Mutating a nanobody against a Spiroplasma Dna2/Cas4 protein

The target is a Dna2/Cas4 domain-containing protein from an unclassified Spiroplasma.

Target sequence: MENNNAVVVDFKTWKNVELKKIKMAQLQITEYAHLLKANGINVADKGEIWIINENGIERINFKITTKLNLEWQDAKAQFLKNSANFKENIKNGN

Starting nanobody, numbered sequentially like the target: EVQLVESGGGLVQAGGSLRLSCVASGITIKNNLLAWYRQPPGNERDWVATIGQRIIQYADSVKGRFTVSRDNAKNTLYLQMNSLEPEDTATYYCWDVADQIWGQGTLVTVSS

Co-folded model of the target and the binder:
């Protein structure tokens, strides 16, 4: 049913909420959403980060925007580029 | 269209106070994680404060002097800045995590 879209939720135990950590979690969730879509699961264009610590539960909703998808694509491309460079160095006996 | 508009900046003498406002339109900010950042002249944007549903956090440099708050009825985020120092001079921005948008900024100048 196309009306029952899954939402990816990531659970964190951070004591301090740093926006750099949030950006990393947003990219992780975007990756999971793409993997689920690739496996035929209808996934909403949003994600959630749940921060669970001694102060309770903080729910952080966000949209998986065009900008976030582009940032995810860039991060993925850079990872693949770095992996290829590593493999090439090993092949050359270094 | 989703917008965040900061206001309340200006010139203030050291030791003074200002209250900044960030009015949201096109969205409701009620349960959103929101933050204040500042960019000193010629420097990178620095985190100032974060407010969520249950959390409130401050940079060490502003603890005890700045207070972040939210008025859901007015769809507005506030930053109360007390005991201002020249080092607080910067353009102040609000940030909405849910919609991943910045405001245009409001300039605060603290004179010695």
């Amino acid at each position: 049913m196309e009306n029952n879209n899954a939402v990816v939720v990531d659970f964190k135990t951070w004591k301090n909420v740093e926006l750099k950590k949030i950006k990393m979690a947003q990219l992780q969730i975007t990756e999971y959403a793409h993997l689920l879509k690739a496996n035929g699961i209808n996934v909403a264009d949003k994600g959630e980060i749940w921060i669970i610590n001694e102060n309770g539960i903080e729910r952080i909703n966000f949209k998986i925007t065009t900008k976030l998808n582009l940032e995810w694509q860039d991060a993925k491309a850079q990872f693949l580029k770095n992996s290829a460079n590593f493999k090439e160095n090993i092949k050359n006996g270094n | 269209e989703v917008q965040l508009v900061e206001s309340g900046g200006g010139l203030v003498q050291a030791g003074g106070s200002l209250r900044l406002s960030c009015v949201a339109s096109g969205i409701t900010i009620k349960n959103n994680l929101l933050a204040w950042y500042r960019q000193p002249p010629g420097n990178e944007r620095d985190w100032v404060a974060t407010i969520g549903q249950r959390i409130i956090q401050y940079a060490d440099s502003v603890k005890g002097r700045f207070t972040v708050s939210r008025d859901n009825a007015k769809n507005t985020l506030y930053l109360q800045m007390n005991s201002l120092e020249p080092e607080d001079t910067a353009t102040y921005y609000c940030w909405d995590v849910a919609d991943q948008i910045w405001g245009q900024g409001t300039l605060v100048t603290v004179s010695s």

Every structure and change in binding described here is predicted, and none is measured.

The predicted verdict on I55S + A98Y is essentially unchanged binding. In CDR2, Ser55 trades isoleucine's packing on the target's Val17 and Glu58 for an extra hydrogen bond to Glu58. In CDR3, Tyr98 keeps alanine's backbone bond to the target's Lys63 and lays its ring against Asn61, Phe62 and Lys63, while the binder's Gln100 loses touch with Leu68. Gains and losses may cancel. The starting design remains the template, the best design so far and the base for the next mutant.

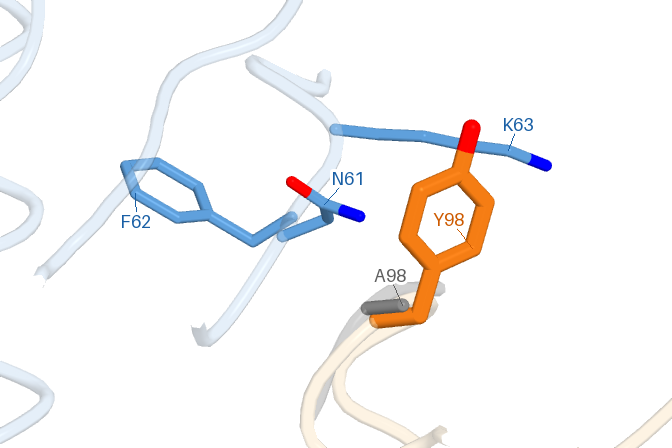
A98Y beside target Asn61, Phe62 and Lys63, with the old side chain gray, the new one orange and target residues blue. Here and below, any dashes link polar atoms that lie close in one sampled model; the text follows the consensus of the predictions, so the two can differ.

The L33I + D99E variant is predicted to be a weaker binder than the template. Leu33 in CDR1 packs on the target's Ile22 and Ile60, and Asp99 in CDR3 forms a salt bridge with its Lys63. Both mutations preserve chemistry while altering shape, yet the mutant has no reliable modelled position, so the cause is unclear.

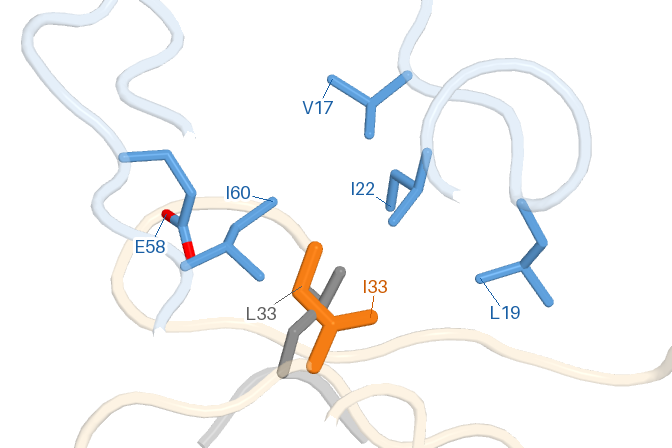
L33I near target Val17, Leu19, Ile22 and Ile60.

Predicted affinity after G52H + I55M stands far below that of the template. The binder's Gly52 only grazes the target's Glu58, which Ile55 packs against. A histidine ring or a longer methionine might crowd this stretch of CDR2, but without a trustworthy complex that is a guess.

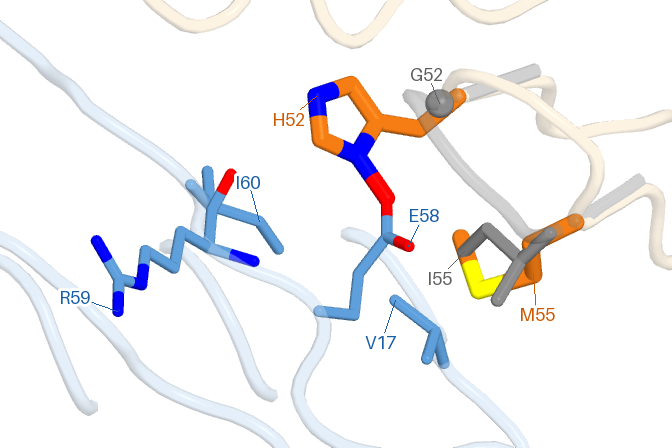
G52H and I55M near target Val17, Glu58, Arg59 and Ile60.

Should V97M + A98E be adopted, the target is expected to be held far more weakly. The binder's Val97 sits lightly against the target's Leu19, Ile22, Gln26, Ile60 and Phe62, and Ala98 bonds to the Lys63 backbone. Added bulk or charge may fit poorly beside this largely nonpolar patch, though the mutant cannot be placed with confidence.

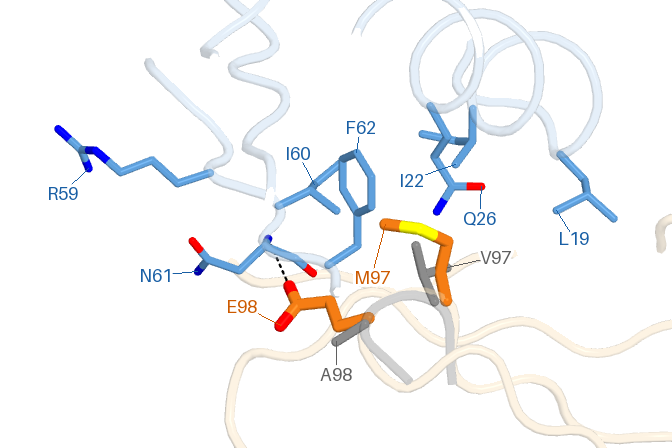
V97M and A98E near target Ile22, Gln26, Ile60 and Phe62.

Mutant A35D + I55L has sharply diminished predicted binding. The binder's Ala35 brushes the target's Leu19, an unlikely partner for a charged aspartate, and leucine reshapes the side chain resting on Val17 and Glu58. No dependable complex emerges to tell the effects apart.

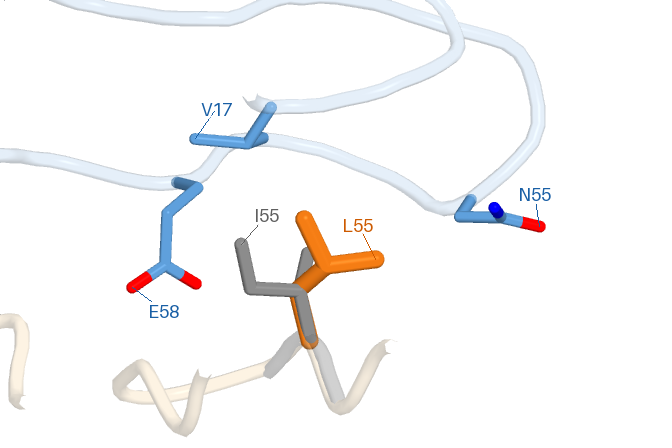
I55L, overlaid on the template's pose, near target Val17 and Glu58.

With Q57S + Q100T, the binder is expected to bind far less tightly. Its Gln57 packs on the target's Asn16 and Val17 and hydrogen bonds to the Val17 backbone, while Gln100 reaches Leu68 and the Lys63 backbone. The shorter replacements may fall short of these partners, but their placement is uncertain.

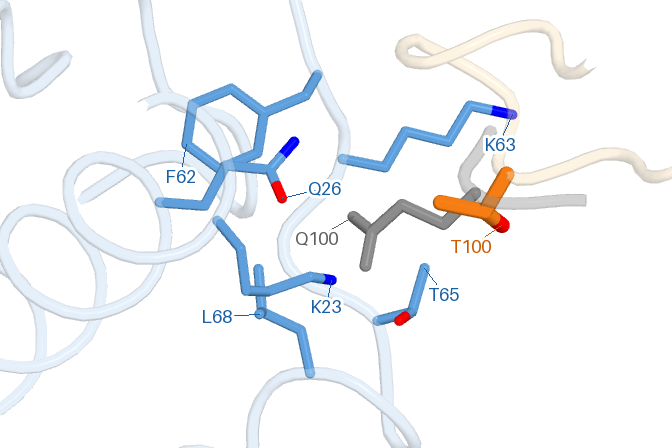
Q100T near target Phe62, Lys63, Thr65 and Leu68.

The predicted verdict on V97N + Q100D is greatly improved binding. Where valine made only glancing contacts, Asn97 hydrogen bonds to the target's Gln26. Asp100 gives up glutamine's contacts with Lys63 and Leu68 to pack against the target's Lys67 and form a salt bridge with it, despite the like charge of Glu71 nearby. The binder's Trp47 also gains contact with Leu19. Matching polar partners on the target's helices plausibly explains the gain, though neither mutation can claim it alone. This mutant becomes the template.

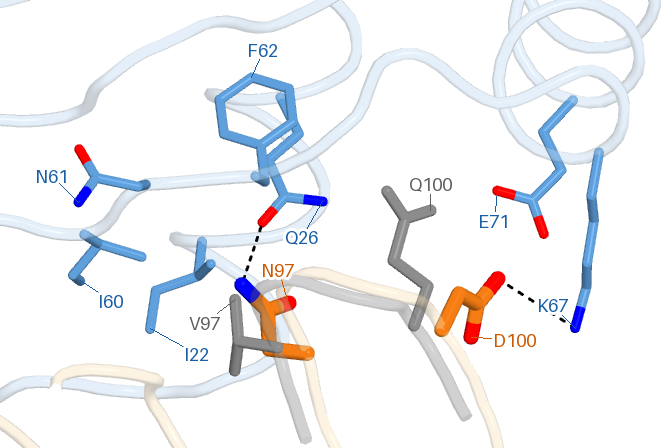
V97N and Q100D near target Gln26, Lys67 and Glu71.

The A98Y + D99L variant is predicted to be a stronger binder than the template. Tyr98 again covers the target's Asn61, Phe62 and Lys63 while keeping the backbone bond. Leu99 loses aspartate's salt bridge but still packs on Lys63, and the binder's Arg54 picks up contact with the target's Gly56. Lysine has a long hydrocarbon stem, so covering it may be worth more than pairing with its charge. Both mutations join the template.

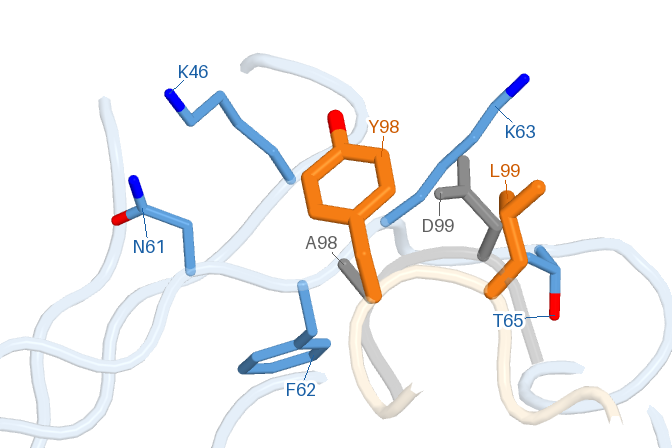
A98Y and D99L near target Asn61, Phe62 and Lys63.

Computed affinity after I55L + L99P stands far below that of the template, and no credible binding pose is found. The mutations replace side chains that pack on the target's Val17, Glu58 and Lys63. Proline could distort CDR3 right beside Tyr98's backbone bond, but Leu55 has now appeared in two poor mutants and is also suspect.

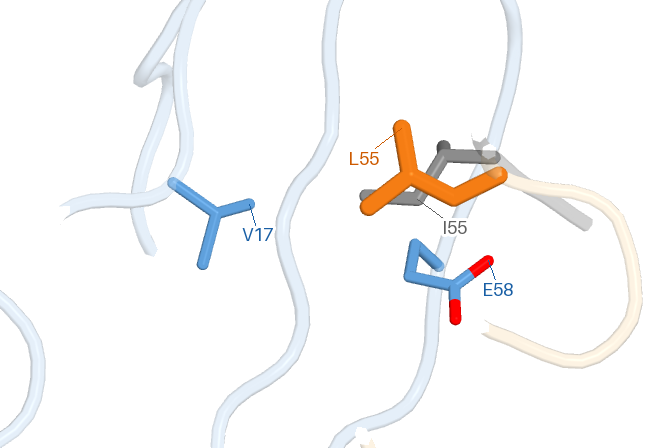
I55L, overlaid on the template's pose, near target Val17 and Glu58.

Should R54I + I55S be adopted, the target is expected to be held more tightly. Arg54 hydrogen bonds to the backbone of the target's Asn55 and Ile57; Ile54 drops those bonds and packs along its Gly56, Ile57 and Glu58. Ser55 again swaps packing for a hydrogen bond to Glu58, and both positions keep their backbone bonds to that residue. A nonpolar side chain next to a small hydroxyl seems to suit this strand. The pair enters the template.

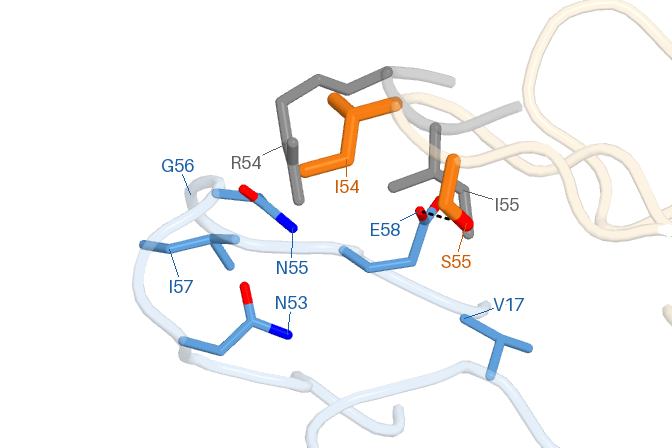
R54I and I55S near target Gly56, Ile57 and Glu58.

Mutant I54V + L99E shows diminished binding in the prediction. Val54, one carbon smaller, keeps hold of the target's Glu58 but no longer packs on Gly56 or Ile57. Glu99 replaces leucine's packing on Lys63 with a salt bridge. Both positions lose nonpolar contact, which the charge pair apparently cannot repay.

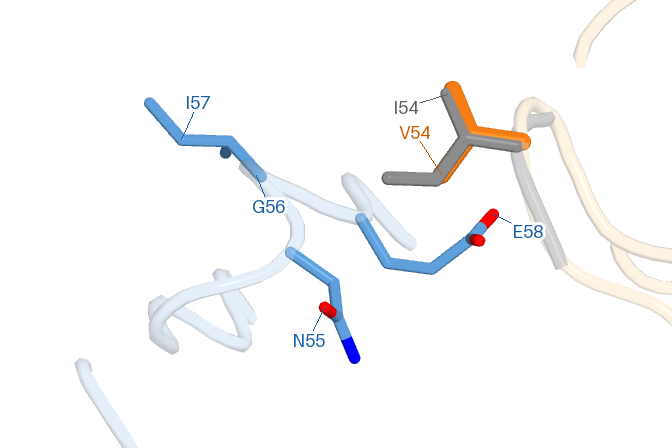
I54V near target Gly56, Ile57 and Glu58.

With Q53T + D100Q, the binder is expected to bind about as tightly as the template. Thr53 loses glutamine's contacts with the target's Arg59 but adds a hydrogen bond to Glu58. Gln100 exchanges salt bridges to the target's Lys23 and Lys67 for hydrogen bonds to Thr65 and the Lys63 backbone, and removes the charge near Glu71. The trades may roughly balance, and the template stays.

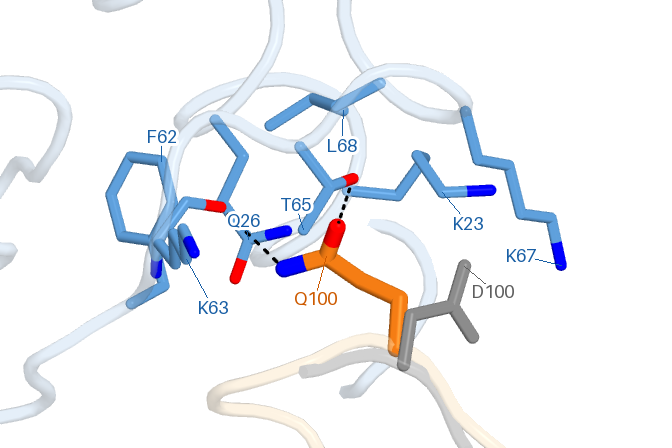
D100Q near target Lys23, Lys63, Thr65 and Lys67.

The predicted verdict on L33S + T50I is greatly reduced binding. The template's Leu33 packs on the target's Val17, Leu19, Ile22 and Ile60. Ser33 keeps only Ile60 and hydrogen bonds to Asn61, while Ile50 packs on Val17 and Ile60 where threonine hardly reached the target. The nanobody shifts: its Tyr37 and Trp47 gain contacts around Val17, but Gln53, Ile54 and Gln57 each lose some. The new bonds probably cannot replace leucine's hydrophobic fit.

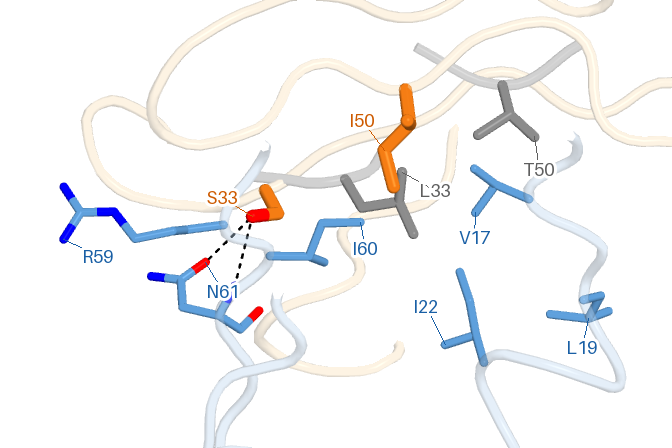
L33S and T50I near target Val17, Leu19, Ile22, Ile60 and Asn61.

The N97L + D100Q variant is predicted to be a far weaker binder than the template. Leu97 packs on the target's Ile22 but cannot hydrogen bond to Gln26. Gln100 again trades the salt bridges for a bond to the Lys63 backbone, and the binder's Trp95 comes off Leu19. Since D100Q was tolerated alongside Q53T, suspicion falls on losing Asn97, although this comparison does not isolate it.

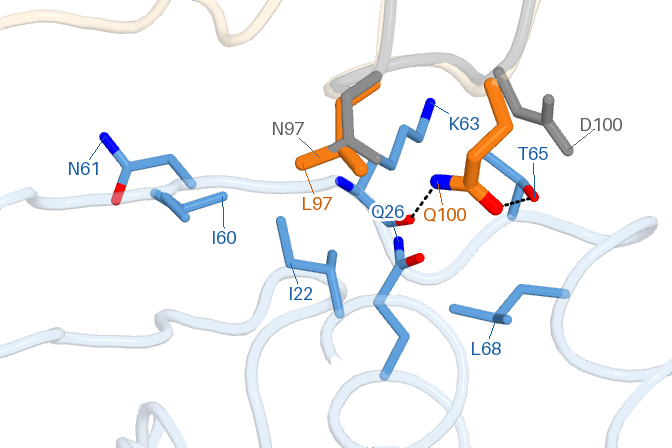
N97L and D100Q near target Ile22, Gln26 and Lys63.

Modelled affinity after N97H + L99W stands far below that of the template. His97 keeps a hydrogen bond to the target's Gln26 and adds packing there and on Ile22 and Phe62, while Trp99 packs on Lys63 as leucine did. However, the binder's Tyr98 loses its backbone bond to Lys63, and Asp100 loses its Lys23 salt bridge and Lys67 packing. The larger rings seem to push CDR3 out of place.

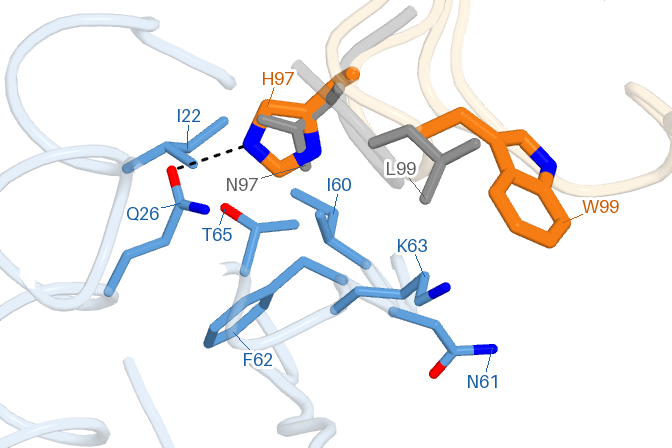
N97H and L99W near target Ile22, Gln26, Phe62 and Lys63.

Should T50W + D100S be adopted, the target is expected to be held more weakly. Trp50 turns threonine's faint contact with the target's Val17 and Leu19 into packing, and Trp47 gains Leu19, but the binder's Leu33 and Gln57 stop packing on Val17. Ser100 forms neither salt bridge and only skims Lys67. Tryptophan may simply displace its neighbors, leaving nothing to offset the lost charge pairs.

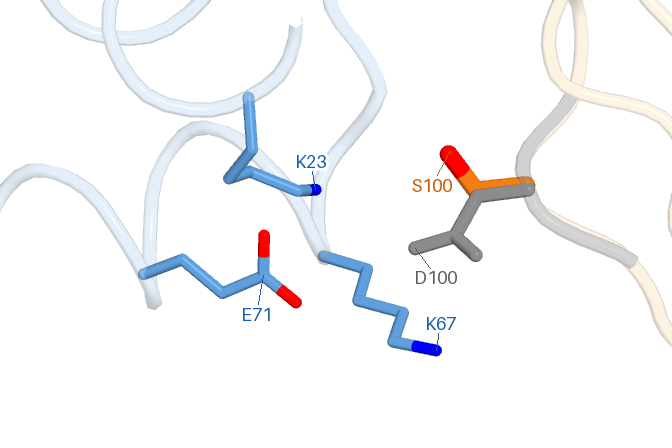
D100S near target Lys23, Lys67 and Glu71.

The best design overall carries R54I + I55S + V97N + A98Y + D99L + Q100D. It is predicted to bind far better than the starting nanobody, with a confidently modelled interface.

Final sequence: EVQLVESGGGLVQAGGSLRLSCVASGITIKNNLLAWYRQPPGNERDWVATIGQISIQYADSVKGRFTVSRDNAKNTLYLQMNSLEPEDTATYYCWDNYLDIWGQGTLVTVSS

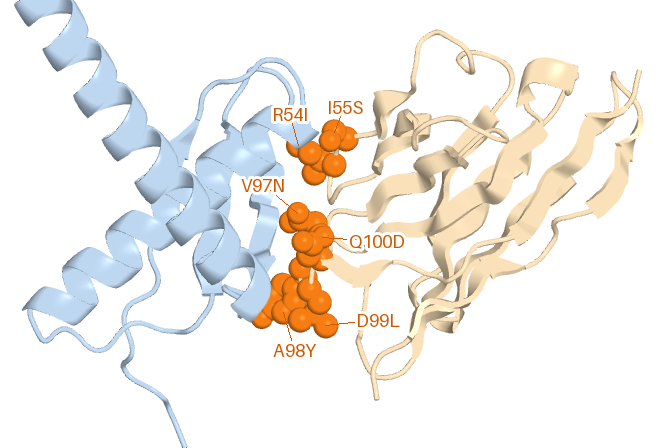
The final complex, with the target pale blue, the binder pale orange and the mutated side chains as orange spheres.

Because the mutations came in pairs, what this target wants from each position is an inference. The predictions favor keeping the binder's Leu33 on the hydrophobic patch of Val17, Leu19, Ile22 and Ile60, with Tyr37 and Trp95 against Leu19. In CDR2, they favor backbone bonds from positions 53 to 55 to the target's Glu58, with isoleucine packing at 54, a small hydroxyl at 55 and Gln57 reaching the Val17 backbone.

In CDR3, they favor a compact polar asparagine at 97 for the target's Gln26, a tyrosine at 98 over Asn61 to Lys63, and leucine at 99 against Lys63. Aspartate at 100 pairs with the target's Lys23 and Lys67, though glutamine there can be tolerated. The predictions argue against extra bulk at binder positions 50, 52 and 97, serine at 33, charge at 35, leucine or methionine at 55, and proline or tryptophan at 99. New contacts appear to be worth little when they dislodge those already in place.